Designing a minibinder against phosphoribosylpyrophosphate synthetase

The target is phosphoribosylpyrophosphate synthetase from Bacteroidota.

Target sequence: METKPSEMTTLSAVLEKLRHQHNDNEFTISKDGFATKGKFYKPEDLTIIKTYRFEGPSDPADSAIVYLIQANDGTMGYTMDAYGVYTTHEEVNYDDLIKQIPVQEREEQAIFHD

Starting binder: QTLFERRVDELKKAIEKVDFDDYESAKKFYEKNKKLLRLFFKDLGLSEQTINFLLSKMEKDIEELRKNGKKNGKKSKFFRLIRLFFPIPNQ

Modelled complex:
């Protein structure tokens, strides 16, 4: 069933969808991997199922990315980089860690335009 | 209507009244709605660490508006952060 385009193009809409699907565990960056609910996962223990990319209508630097993730223990969740929150840390590069995560299949990315 | 939906509606109404180029308007919005924003982020499932970061970034971006003022034709960092979570009518 079609959803309203403007409502599906916000970070809130995607996160709400993930919550309704019970996929709302947030994986946050940790030294050489990701953690959620007190458990640590190396990138090879995770799989990216789908990617949601958000770009602003006037400025591509206004971007956020949500990766839907499945862990090898069956835990489902996501990891998010909004407005470059992780790219300013010098010790651990978020992009390098994300690139190490196996991708099951690249699903259509939601690109929002005005 | 769920509690989450009411919080979203309340925040959307408040956001419609904000002058995103004006420090005092942005600061007033944040101070009035900080608790509601925290509850909204919690309802979305964000971790406490991410919520604390986002709120701190809002404070920093609002303070930057005070120090730097409006730049030629560019939207503030505060506006851009709010826009990620809420549709804002064309301005």
């Amino acid at each position: 069933m079609e959803t309203k385009p403007s409502e599906m193009t916000t970070l809130s809409a995607v996160l709400e969808k993930l919550r309704h699907q019970h996929n709302d565990n947030e994986f946050t960056i940790s030294k050489d991997g990701f953690a959620t609910k007190g458990k640590f996962y190396k990138p090879e223990d995770l799989t990216i199922i789908k990617t949601y990319r958000f770009e602003g209508p006037s400025d591509p630097a206004d971007s956020a990315i949500v990766y839907l993730i499945q862990a090898n223990d069956g835990t489902m969740g996501y990891t998010m980089d909004a407005y470059g929150v992780y790219t300013t840390h010098e010790e651990v590069n978020y992009d390098d860690l994300i690139k190490q995560i196996p991708v099951q299949e690249r699903e259509e990315q939601a690109i929002f335009h005005d | 209507q769920t509690l989450f939906e009411r919080r979203v509606d309340e925040l959307k109404k408040a956001i419609e009244k904000v002058d995103f180029d004006d420090y005092e308007s942005a600061k007033k919005f944040y101070e009035k709605n900080k608790k509601l924003l925290r509850l909204f982020f919690k309802d979305l499932g964000l971790s406490e660490q991410t919520i604390n970061f986002l709120l701190s970034k809002m404070e920093k971006d609002i303070e930057e508006l005070r120090k730097n003022g409006k730049k030629n034709g560019k939207k503030s960092k505060f506006f851009r952060l709010i826009r990620l979570f809420f549709p804002i009518p064309n301005q």

Every structure here is a prediction, and every binding outcome is inferred from those structures rather than measured.

The first design, G45H+F85R, is predicted to compromise affinity severely. In the starting binder, F85 on helix 4 rests against target L11 and its backbone hydrogen-bonds to target S12, while loop residue G45 only grazes the target. The variant cannot be placed reliably, so its contacts are unknown. A charge beside a leucine is a plausible liability, but either substitution could be responsible.

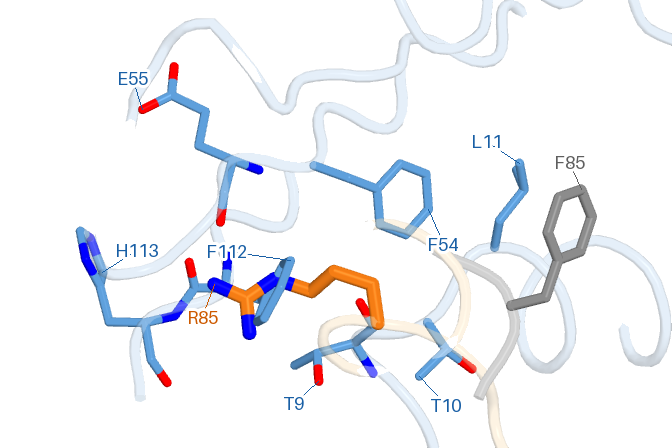
F85R laid onto the starting pose near target L11 and F54, with the old side chain gray, the new one orange and target residues blue. In every panel, a dashed line is a polar contact in that particular model; the text counts only contacts that most of the models share.

Comparing L44K+R80S+F85V with the starting binder, the predicted advantage goes to the start. Binder L44 on helix 2 lies against target S12, L15 and E16, and R80 on helix 4 forms salt bridges with target D59 and D62. The new pose is uncertain, but the substitutions charge one nonpolar contact, shrink another and remove an ion-pairing side chain, any of which could hurt.

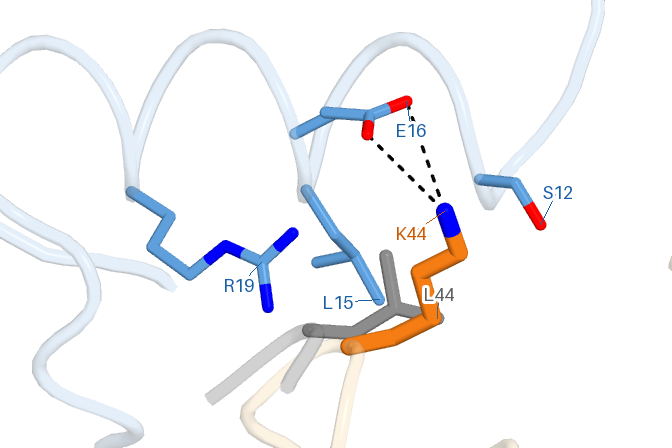
L44K beside target S12, L15, E16 and R19.

For this binder, G45H+K57L+L84Q is expected to hinder binding. Originally, K57 on helix 3 leans on target Y83, while L84 on helix 4 touches target A64 and shares a backbone-to-backbone hydrogen bond with target L11. Polar glutamine may suit these nonpolar neighbors poorly, although there is no dependable pose to check.

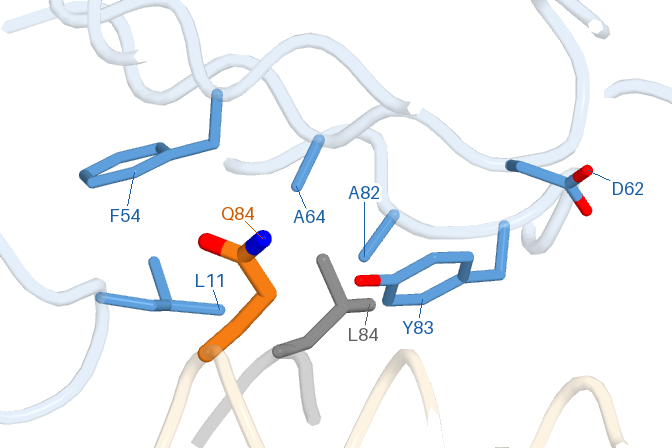
L84Q among target L11, F54, A64 and Y83.

The binder with F4Y+L46I is a stronger predicted hit than the start. On helix 1, Y4 keeps the ring's contact with target E16 and adds a hydrogen bond to it, which tyrosine's hydroxyl makes possible. In the loop, I46 retains the nonpolar contacts with target L15 and M80 but gives up target Y78, which now hydrogen-bonds to the backbone of binder G45. Binder L84 also gains contact with target Y83. The credit cannot be divided, and both substitutions are carried forward.

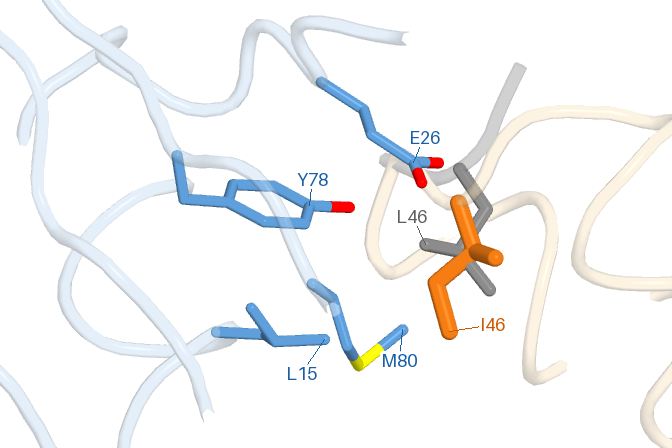
L46I near target L15, Y78 and M80.

In terms of predicted binding, V8M+G45R+K77R is an improvement over the best design so far. R45 keeps the backbone bond to target Y78 and adds a salt bridge with target D24, despite lying against the similarly charged target R19. On helix 4, K77 only skimmed target D62, whereas R77 pairs with target D59. M8 on helix 1 just reaches target S12. Pairing with acidic residues is a likely source of the gain, and all three substitutions are kept.

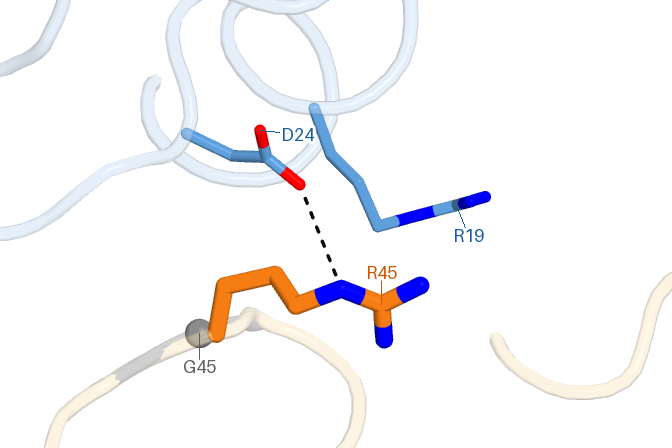
G45R beside target R19 and D24.

For D43Y+F85T+P87N, computed binding is much lower. Y43 on helix 2 turns a glancing contact with target R19 into packing and hydrogen bonds. However, T85 keeps only the backbone bond to target S12, losing the ring's contact with target L11, and loop residue N87 loses proline's contact with target E7. The pose also shifts. The new polar bonds may be too little to repay the lost packing.

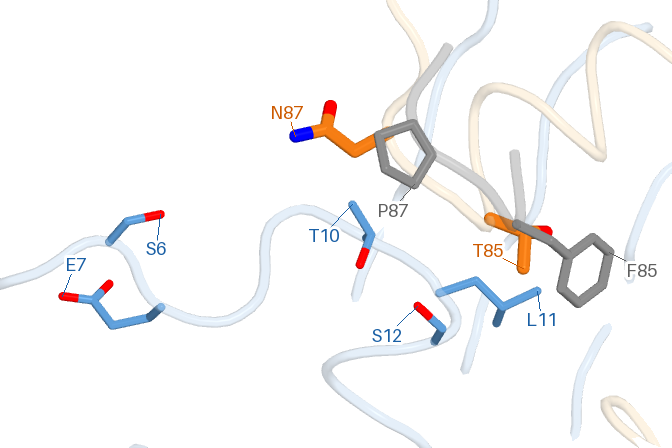
F85T+P87N near target E7, T10, L11 and S12.

The Y4F+L44M+L84F substitutions sharply compromise predicted affinity. In the best design so far, Y4 and L44 both meet target E16, and L84 nestles among target L11, F54 and A64. The variant has no trustworthy placement. Since all three replacements are hydrophobic, the result suggests that shape matters as well as nonpolar character.

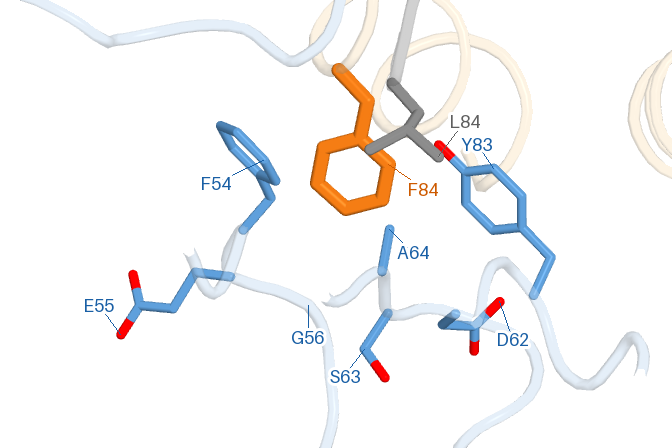
L84F near target F54, D62, A64 and Y83.

With Y4F+F40Y+S47K set against the best design so far, the earlier design has a large predicted advantage. F4 still meets target E16, and Y40 on helix 2 trades packing against target S12 for a hydrogen bond. In the loop, K47 keeps its backbone bond to target E26, replaces serine's other bond to that residue with one to its backbone, and reaches target T28. Binder R83 loses a hydrogen bond to the backbone of target D114. These modest changes do not readily explain so large a drop.

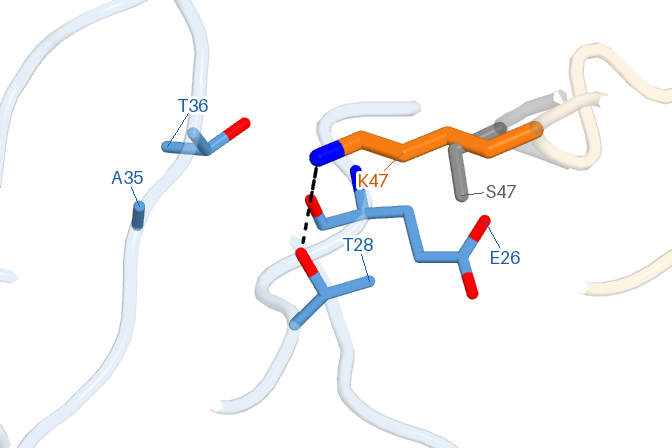
S47K beside target E26 and T28.

For this binder, I46M+Q49R+L84F hinders modelled binding. M46 preserves the contacts with target L15 and M80, and position 49 on helix 3 stays marginal. F84 keeps its backbone bond and its contact with target F54, but exchanges packing against target L11 and A64 for target E55, D62 and Y83. Binder R80 also stops nestling against target D62. The larger ring may fit this site less well than leucine.

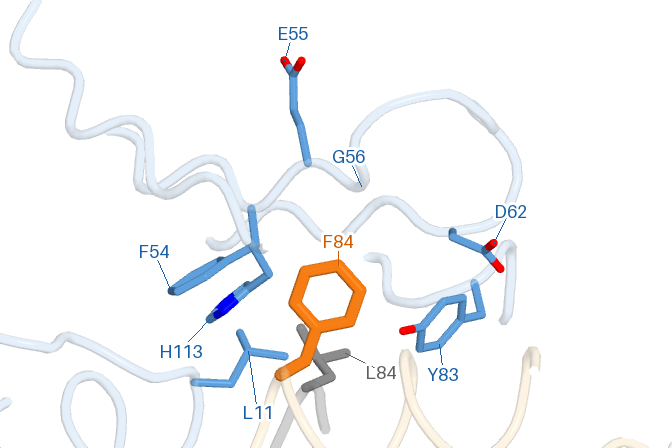
L84F among target L11, F54, E55, D62 and Y83.

The binder with S47N+K57A+L84I is predicted to be a far weaker hit than the best design so far. N47 still bonds to target E26, but the short A57 loses target Y83, and I84, branched closer to the backbone than leucine, loses target F54. Contacts from binder Y4, R45 and R83 also disappear, so the cost may be spread across the interface.

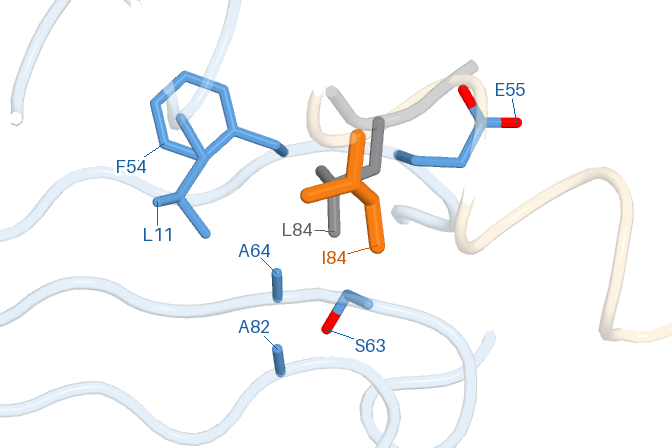
L84I near target L11, F54 and A64.

In terms of expected binding, R77M+L84P+F86W is a step backward. Neutral M77 cannot keep the salt bridge to target D59. P84 retains the backbone bond to target L11 but no longer reaches target A64, and W86 finds no lasting contact from a loop position that was already peripheral. Binder R45 and R83 lose hydrogen bonds too, leaving several possible causes.

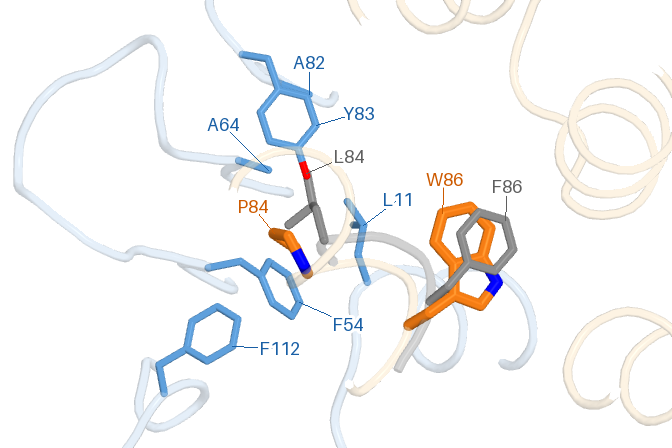
L84P+F86W near target L11, F54, A64 and F112.

For M8Q+I46K, predicted binding is much lower. M8 hardly meets the target, whereas I46 sits against target L15 and M80. Putting a charge on that nonpolar patch is the likelier problem, though the variant's pose is too uncertain to confirm it.

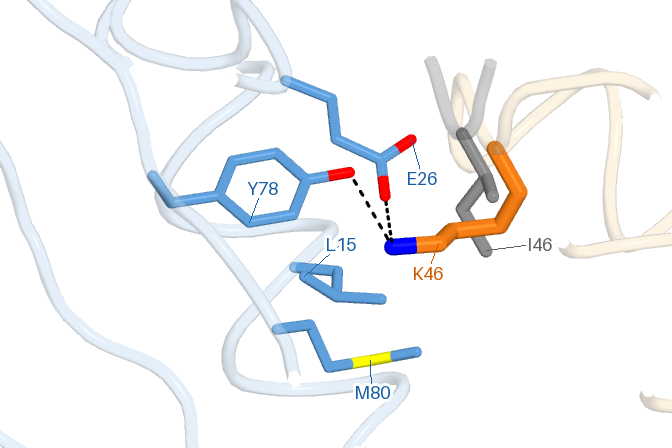
I46K beside target L15, E26, Y78 and M80.

The F40H+R80T substitutions leave predicted affinity about the same. H40 hydrogen-bonds to target S12 where phenylalanine simply rested against it. T80 gives up the salt bridge with target D62 but touches both that residue and target Y83. This suggests the bridge is dispensable, unless the two changes offset each other. Neither is carried forward.

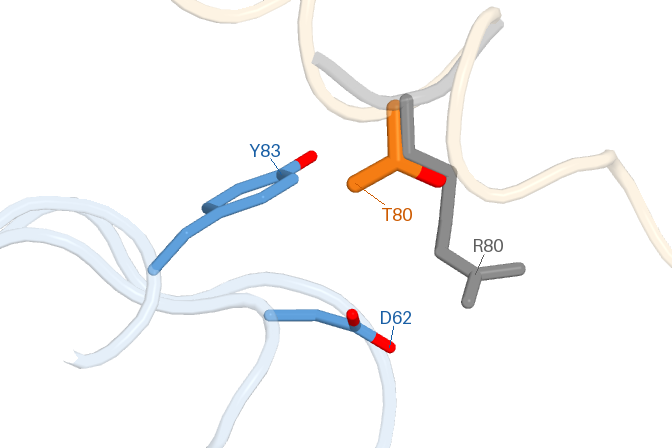
R80T beside target D62 and Y83.

Between K57Q+L84F+P87K and the best design so far, the computed advantage lies with the earlier design. Q57 lets go of target Y83, and position 87 moves from target E7 to target T10. F84 keeps leucine's partners and spreads onto target E55, G56, D62 and S63, but the pose shifts and binder Y4, F40 and R83 lose contacts. A broader contact at one position may come at the expense of others.

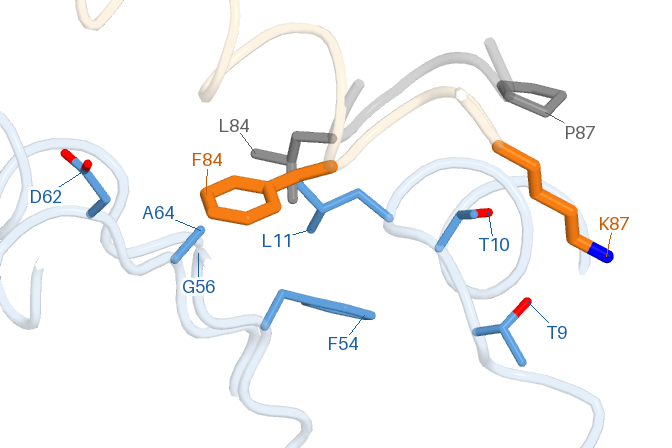
L84F+P87K near target T10, L11, F54 and A64.

For this binder, Y4R+R45Q is predicted to hinder binding. R4 gains a salt bridge with target E16 but brings a positive charge near target R19. Q45 escapes that same repulsion, yet loses its packing against target R19 and its salt bridge with target D24. Binder F40 and R83 lose contacts as well. Arginine seems more useful at position 45 than at position 4, although neither change is tested alone.

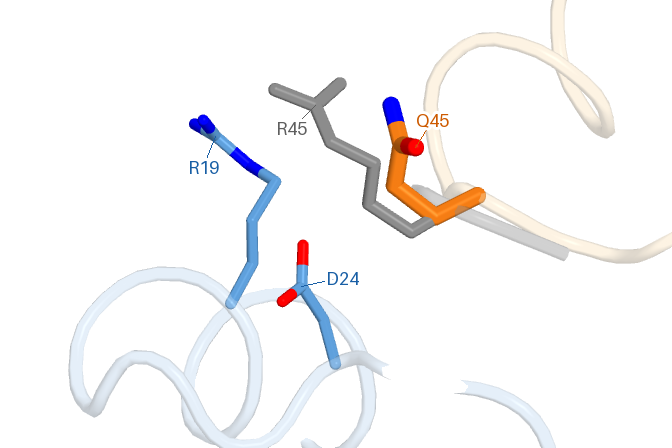
R45Q beside target R19 and D24.

The binder with K35Q+F53M+R83K is a stronger predicted hit than the best design so far. On helix 3, F53 lay against target G84 and V85, while the flexible M53 lies against target V85 and Y86. K83 on helix 4 gives up arginine's hydrogen bond to target D114, and position 35 on helix 2 has no stable contact before or after. A better nonpolar fit for methionine is plausible but not isolated. All three substitutions are kept.

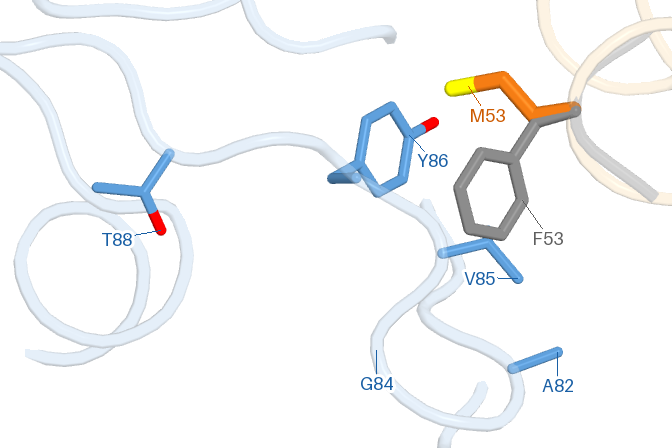
F53M near target G84, V85 and Y86.

The best design overall carries F4Y+V8M+K35Q+G45R+L46I+F53M+K77R+R83K. It is predicted to bind far better than the start, and its interface is modelled with confidence.

Final binder: QTLYERRMDELKKAIEKVDFDDYESAKKFYEKNKQLLRLFFKDLRISEQTINMLLSKMEKDIEELRKNGKKNGKKSRFFRLIKLFFPIPNQ

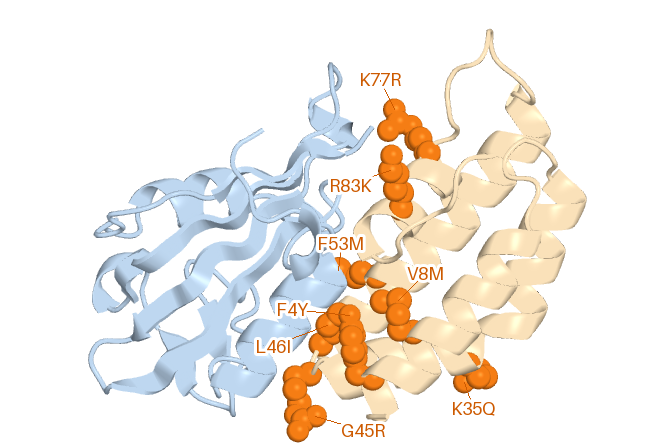
The final complex, with the target pale blue, the binder pale orange and side chains that differ from the start as orange spheres.

The predictions favor well-fitted nonpolar side chains at the heart of the interface: binder L44 and I46 against target L15, with I46 also reaching target M80, and binder L84 and F85 against target L11, with L84 also reaching target F54 and A64. Around these, they favor tyrosine at binder position 4 against target E16, arginine at 45 facing target D24, the small hydroxyl residues S47 and T50 bonding to target E26, methionine at 53 against target V85 and Y86, and a long lysine at 57 along target Y83. Binder positions 40, 80 and 83 appear more tolerant.

The predictions argue against charges at binder positions 44, 46 and 85, a small residue at 85, shortening K57, and replacing L84, even with another hydrophobic residue. Because every design combines substitutions, these preferences are inferences from groups of changes.